The target is the DNA binding domain-containing protein, excisionase family, from Geodermatophilus.

Target sequence: MTSTTGRSSASDLMTLAETAAYLRTPVATLRYWRHLGEGPAGFRLGRRVMFKRADVDAWLDARRRTETH

Starting minibinder: SEEEEDGSPGAPARDLQELTRVIESAAKELLAKRAQGDEKAVRRLFREIQDYRRQALYFYEEAVSKGHYVEEAEEAFQKYERIIKAVQ

Computed backbone of the complex, before any changes:
């Protein structure tokens, strides 16, 4: 039996509440953005909406690029 | 049509209540910054409050549309409107 380099790599997954806390925004605001089709991409996992940290970070980076000084 | 998984009848009114509390906190900060003469902070906070106002209107209309917890939603929205007028 050979053991290949099999490192279990899991994406950081965040709930709606965790994502709102990460963004420092009200949960209602994140829910509002989702109703508009805005904000970070999320997906359903069972009965919960989940967010990959990488997708949230990418969304933040895109917003920062549109910010002016 | 989209429904909340748990089917909670108070979700829009709950979101509105959260936003009202957030707006109260932002309004308190705005008035403090105004007293300090920090006009940059005042303009930023006012824009944030106006943004929260649009969000609050959405959840208010959702609560009314669904007929769930309308009295709670109306109370929260009236409180929110009073806060907005106080900072203008």
């Amino acid at each position: 039996m050979t053991s290949t380099t099999g490192r279990s790599s899991a994406s950081d997954l965040m709930t709606l509440a965790e994502t709102a806390a990460y963004l420092r925004t009200p949960v209602a605001t994140l829910r509002y953005w989702r109703h508009l089709g805005e904000g970070p991409a999320g997906f359903r996992l069972g009965r919960r909406v989940m967010f990959k940290r990488a997708d949230v970070d990418a969304w933040l980076d895109a917003r920062r690029r549109t910010e002016t000084h | 049509s989209e429904e909340e998984e748990d089917g909670s009848p108070g979700a829009p009114a709950r979101d509105l209540q959260e936003l009202t509390r957030v707006i109260e906190s932002a309004a308190k900060e705005l008035l403090a910054k105004r007293a300090q003469g920090d006009e940059k902070a005042v303009r930023r906070l006012f824009r944030e409050i106006q943004d929260y106002r649009r969000q609050a209107l959405y959840f208010y209309e959702e609560a009314v549309s669904k007929g769930h917890y309308v009295e709670e939603a109306e109370e929260a929205f009236q409180k929110y409107e009073r806060i907005i007028k106080a900072v203008q």

None of these binders has been made or assayed, and all structures and binding effects are computed predictions.

## Mutant 1

For Glu18→Met + Phe59→Val, predicted binding drops sharply. In the starting design, the initial reference, Glu18 on binder helix 1 hydrogen-bonds to the backbone of target Val27 and Ala28 and lies against Pro26. Phe59 on helix 2 packs against target Ala28, Arg31 and Tyr32. The mutant cannot be placed reliably on the target, plausibly because methionine is a poor hydrogen-bond acceptor and valine covers less surface than a ring.

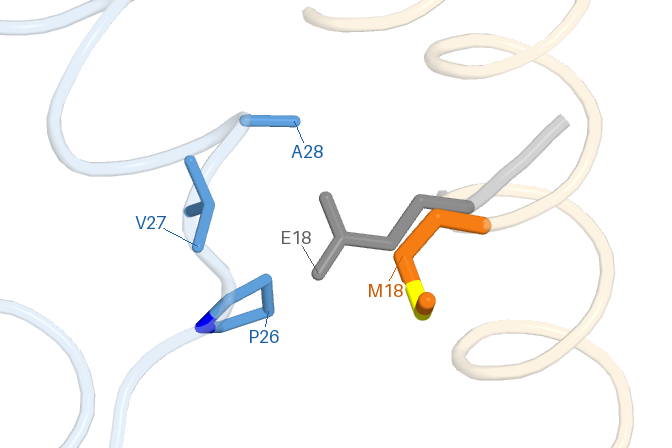
Glu18→Met overlaid on the reference pose near Pro26, Val27 and Ala28, with the old side chain gray, the new one orange and target residues blue. Here and below, any dashes link polar atoms that lie close in one sampled model; the discussion ignores those that don't recur across predictions.

## Mutant 2

With Glu4→Asn + Glu18→Asn + Phe59→Met, the expected result is much worse binding, and no dependable complex emerges. Glu4, in the binder's N-terminal loop, only grazes target Arg31, so the other mutations are the likelier causes. Asn18 is shorter than glutamate and uncharged, while Met59 is hydrophobic but lacks a flat aromatic face.

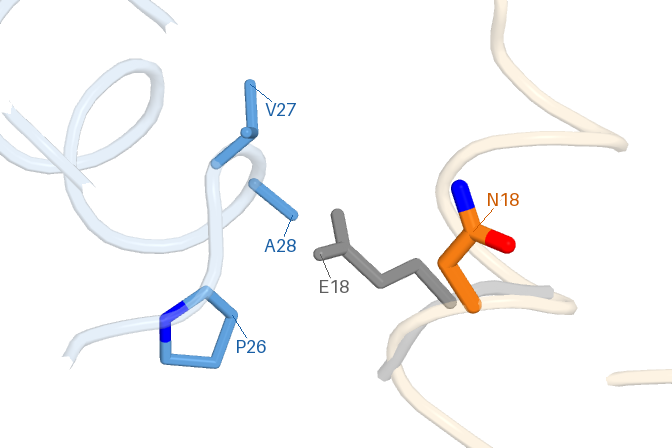
Glu18→Asn overlaid on the reference pose near target Pro26, Val27 and Ala28.

## Mutant 3

Once Glu18→Gln + Phe59→Arg is introduced, the binder is predicted to be far weaker, with an uncertain placement. Glutamine keeps the length of Glu18 but loses a charge suited to the start of the target helix at Val27. Arg59 would bring positive charge close to target Arg31. Either could account for the loss.

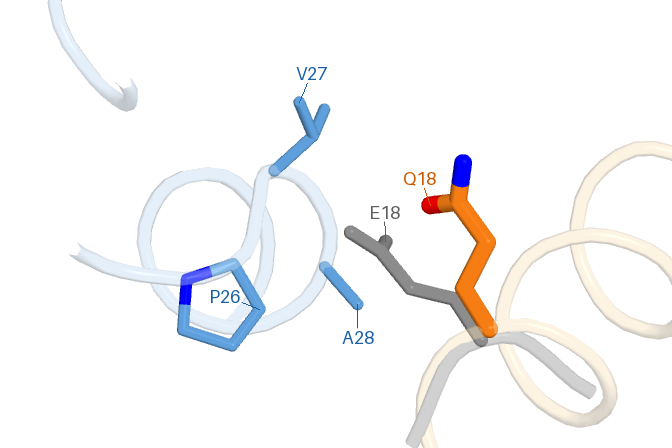
Glu18→Gln overlaid on the reference pose beside target Pro26, Val27 and Ala28.

## Mutant 4

If Glu5→Ala + Tyr52→Ala + Phe59→His were made, binding would be expected to be severely compromised. In the reference, binder Glu5 brushes target Arg47 and Tyr52 rests on target Pro26. The mutant's binding mode is unresolved. Removing the tyrosine ring and making the ring at 59 smaller and more polar may both cost packing.

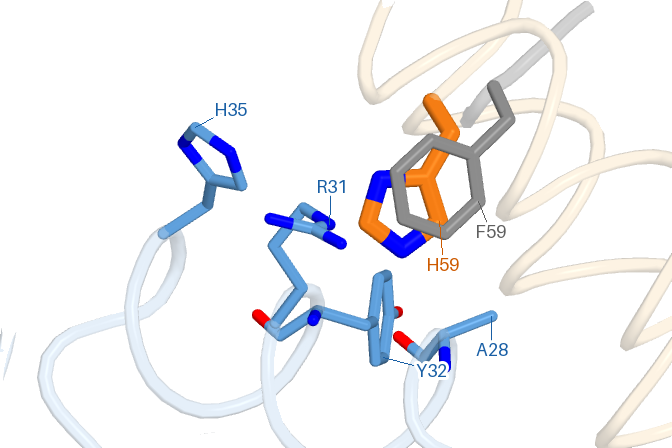
Phe59→His overlaid on the reference pose with target Ala28, Arg31, Tyr32 and His35.

## Mutant 5

Gly7→Leu + Ala13→Leu is predicted to improve binding. Neither binder position, 7 in the loop or 13 in helix 1, touches the target consistently before or after, so contacts do not explain the gain. Leucine may restrict the loop or improve packing within the binder. This mutant becomes the reference.

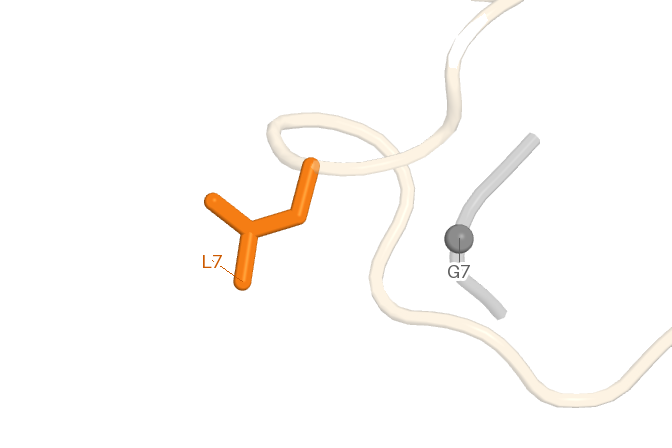
Gly7→Leu with the previous binder overlaid on the new pose and no target residue near enough to draw.

## Mutant 6

Relative to the reference, Asp15→Gln + Phe59→Leu makes the predicted interaction much weaker and leaves the pose in doubt. Asp15, on binder helix 1, packs against target Ala28 and forms a salt bridge with Arg31, which neutral glutamine cannot do. Leucine keeps position 59 hydrophobic but may fit the surface less well than a ring.

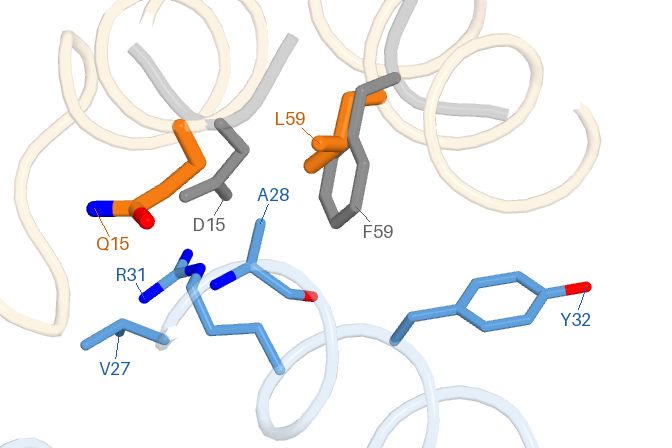
Asp15→Gln + Phe59→Leu with target Val27, Ala28, Arg31 and Tyr32.

## Mutant 7

For Ser65→Asn + Glu75→Lys, predicted binding stays about the same. These positions, on binder helices 2 and 3, make no lasting target contact in either design, which may be why even a charge reversal is tolerated. The reference is unchanged.

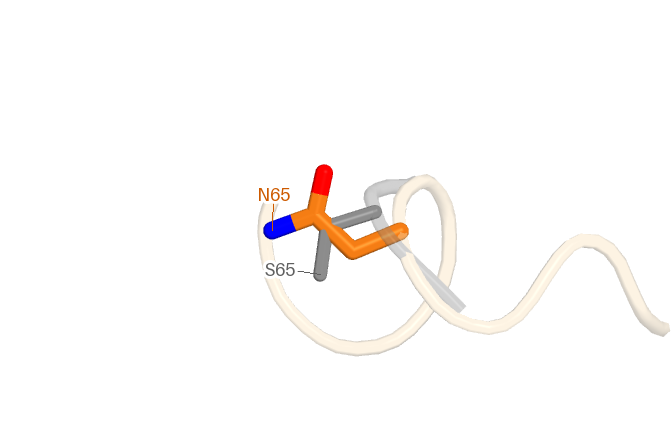
Ser65→Asn, with no target residue close enough to show.

## Mutant 8

With Glu2→Gln + Glu4→Val + Leu19→Val, substantially worse binding is expected. Binder Leu19 packs against target Ala28, whereas the shorter valine hardly reaches it, and neighboring Glu18 loses its packing on Val27. Position 2 stays off the interface, and position 4 trades a glancing contact with target Arg44 for one with Arg47. Looser helix 1 packing is a plausible cause, although the loss of negative charge may contribute.

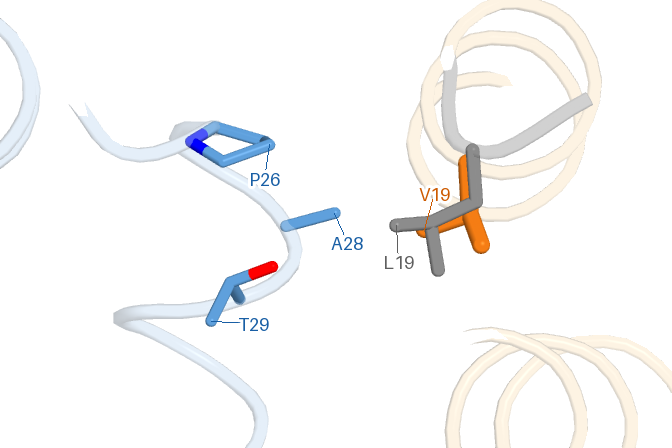
Leu19→Val near target Pro26, Ala28 and Thr29.

## Mutant 9

Once Glu2→Ala + Glu5→Leu + Glu18→Asn is introduced, the modelled binder becomes far weaker. Asn18 keeps the hydrogen bond to the target's Ala28 backbone but no longer reaches Val27 or Pro26. Binder Glu5, which in this reference forms a salt bridge with target Arg31, gives way to a leucine lying on Arg47. Asp15 also loses its packing on Arg31, while position 2 remains out of contact. Both the reach and the charge of the glutamates appear useful.

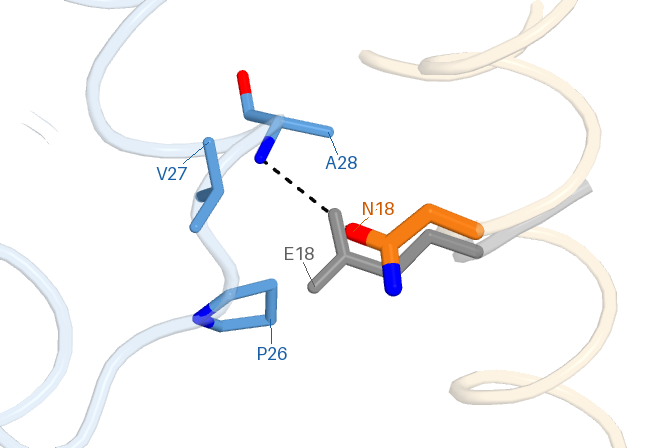
Glu18→Asn beside target Pro26, Val27 and Ala28.

## Mutant 10

If Asp15→Pro + Tyr52→Leu + Tyr58→Phe were made, binding would be expected to suffer greatly, and the prediction settles on no trustworthy arrangement. Binder Tyr58 packs against target Tyr32 and His35 and hydrogen-bonds to His35, a bond that phenylalanine cannot make. Proline removes the charge facing Arg31 and may distort helix 1, while Leu52 takes away the ring on Pro26. These effects cannot be separated.

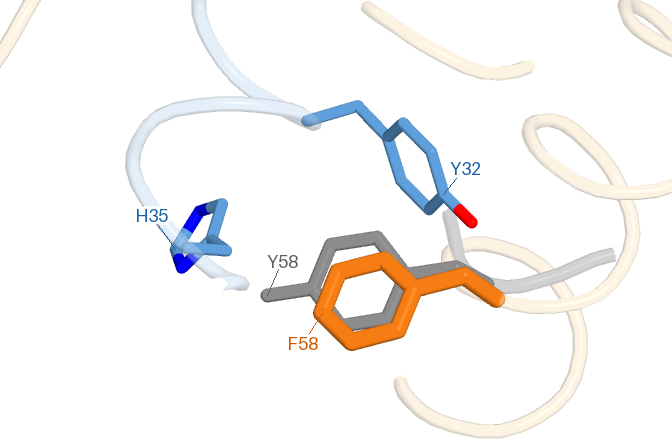
Tyr58→Phe with target Tyr32 and His35.

## Mutant 11

Glu4→Gly + Glu5→Asp is predicted to strengthen binding. Binder residue 5 switches its salt bridge from target Arg31 to Arg47, and Gly4 lightly touches Arg47 and Arg48. The unchanged Asp6 gains a backbone-to-backbone hydrogen bond with Arg47, a hydrogen bond from its backbone to Arg31, and packing on Arg48. A flexible glycine and a shorter acid may together let the loop settle against this basic patch. This mutant becomes the reference.

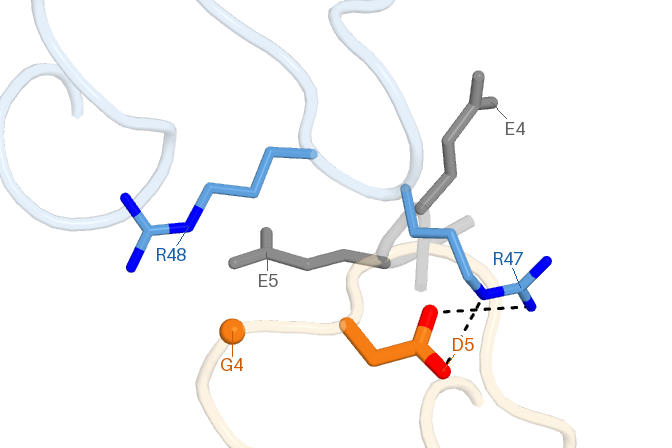
Glu4→Gly + Glu5→Asp near target Arg47 and Arg48, with the previous binder overlaid on the new pose.

## Mutant 12

Relative to the reference, Gly4→Gln + Asp15→Leu + Arg54→Val weakens the predicted interaction. Binder Gln4 gains a hydrogen bond to target Arg48, and Leu15 packs against Val27, Ala28 and Arg31, but the salt bridge from position 15 is gone. Position 54 only skims target Tyr32 in both designs. The added contacts apparently do not compensate for the lost charge pair or reduced loop flexibility.

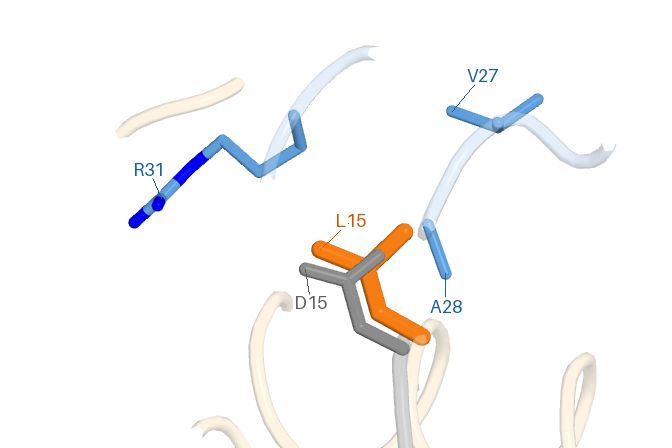
Asp15→Leu with target Val27, Ala28 and Arg31.

## Mutant 13

For Asp6→Ser + Phe59→Lys, predicted binding falls steeply and no convincing pose remains. Besides its contacts with the target arginines, binder Asp6 lies against Leu16 and Val49 and hydrogen-bonds to the Val49 backbone. Serine may be too short to hold that position, and lysine replaces aromatic packing with a positive charge near Arg31.

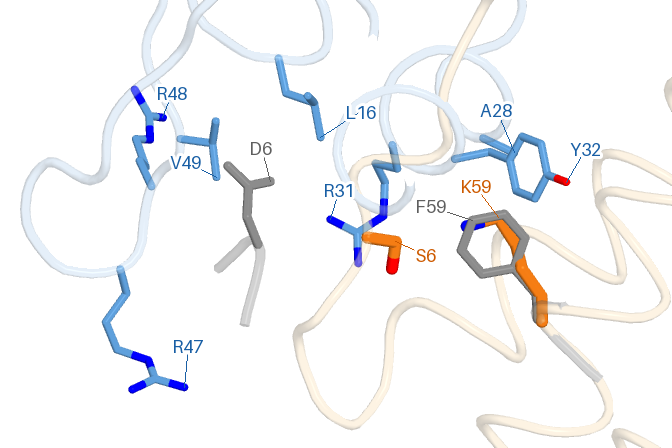
Asp6→Ser + Phe59→Lys overlaid on the reference pose with target Leu16, Ala28, Arg31, Tyr32, Arg47, Arg48 and Val49.

## Mutant 14

With Asp5→Tyr + Asp15→Ala + Arg54→Lys, much poorer binding is expected. The binder loses its salt bridges to target Arg47 and Arg31: Tyr5 makes no persistent contact, and Ala15 touches only Ala28. Asp6 also loses its backbone hydrogen bonds to those arginines and its packing on Arg48, suggesting that the loop has come loose. Lys54 gives up only a marginal contact with Tyr32.

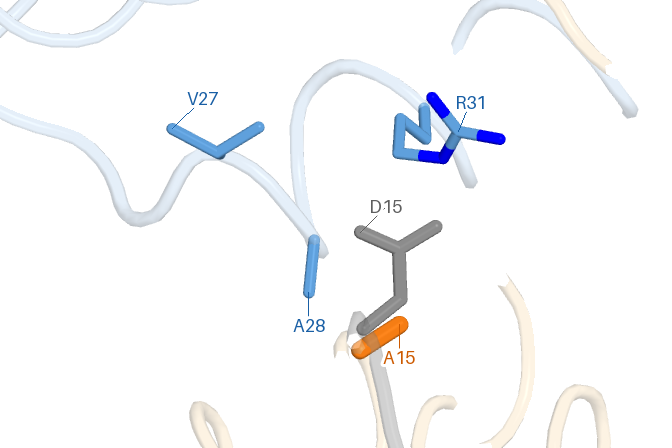
Asp15→Ala near target Val27, Ala28 and Arg31.

## Mutant 15

Once Ala11→Val + Lys66→Asn + Phe77→Tyr is introduced, the binder is predicted to bind more tightly. Val11, on helix 1, packs against target Arg31, which alanine scarcely reaches. The backbone of binder Asp6 loses its hydrogen bond to Arg31, though its side chain forms a salt bridge with that residue. Positions 66 and 77 stay clear of the target. Valine offers the most direct explanation, but its effect is not isolated. This mutant becomes the reference.

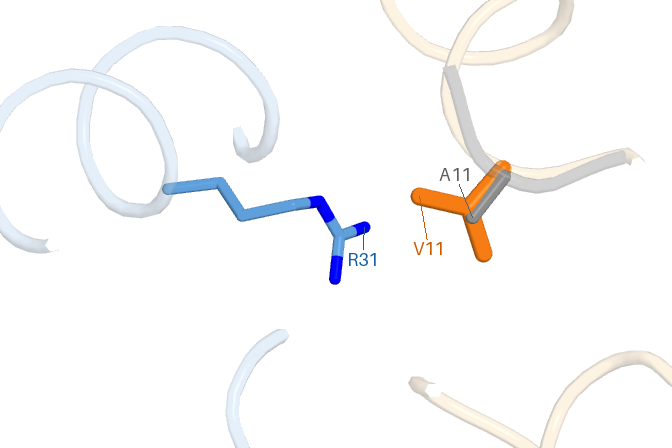
Ala11→Val beside target Arg31.

## Mutant 16

If Leu7→Ile + Tyr58→His were made, binding would be expected to decline. Binder Leu7 now packs against target Arg44 and Arg47, and isoleucine does likewise. His58 retains packing on Tyr32 and His35 but loses the hydrogen bond to His35, perhaps because it is shorter than tyrosine. Added packing of Asp6 on target Leu16 does not appear to offset this.

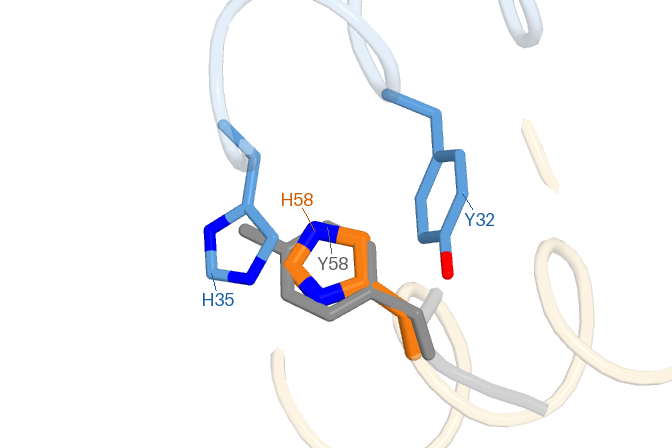
Tyr58→His with target Tyr32 and His35.

## Mutant 17

Gly4→Asp + Tyr58→Leu is predicted to impair binding. Binder Asp4 rests on target Arg48 without forming a salt bridge, and Asp6 again picks up Leu16. Leu58 still packs against Tyr32 and His35 but cannot hydrogen-bond to His35. The same loss occurs in mutant 16, pointing to the tyrosine hydroxyl, although giving up Gly4 may also matter.

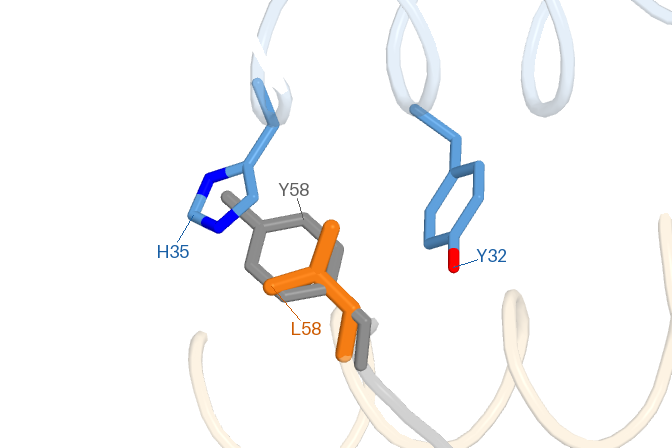
Tyr58→Leu with target Tyr32 and His35.

## Final design and target preferences

Mutant 15 is the best design overall, with a confidently modelled interface and far better predicted binding than the start. It carries Glu4→Gly + Glu5→Asp + Gly7→Leu + Ala11→Val + Ala13→Leu + Lys66→Asn + Phe77→Tyr.

Final sequence: SEEGDDLSPGVPLRDLQELTRVIESAAKELLAKRAQGDEKAVRRLFREIQDYRRQALYFYEEAVSNGHYVEEAEEAYQKYERIIKAVQ

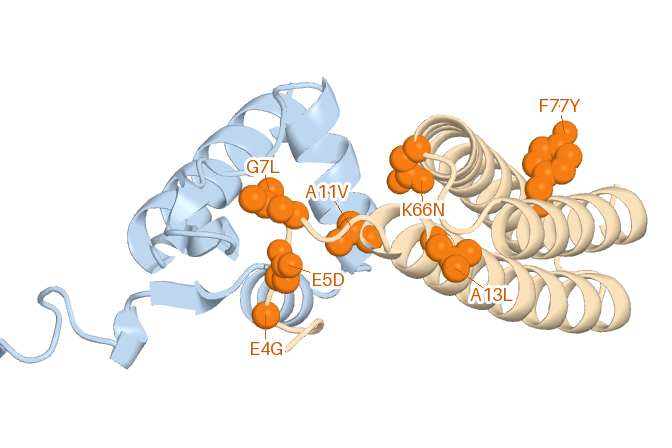
The final complex, with the target pale blue, the binder pale orange and side chains that differ from the start as orange spheres.

Every mutant combines mutations, so individual preferences are inferred. On binder helix 1, the predictions favor Asp15 paired with target Arg31, and Glu18, an acid long enough to reach the Val27 and Ala28 backbone. Hydrophobic Val11, Leu19 and Val22 cover Arg31, Ala28 and Pro26, respectively.

On helix 2, they favor aromatic side chains: Tyr52 on Pro26, Tyr58 with its hydroxyl at His35, and Phe59 against Ala28, Arg31 and Tyr32. Gln55, never varied, adds a hydrogen bond to Thr29. In the N-terminal loop, they favor a flexible Gly4, acidic Asp5 and Asp6 facing Arg47 and Arg31, and Leu7 lying along Arg44 and Arg47.

The predictions disfavor neutralizing the acids at binder positions 5, 6, 15 and 18, shortening Leu19, and removing the hydroxyl of Tyr58. Above all they disfavor replacing Phe59, since every mutant that does so lacks a reliable pose.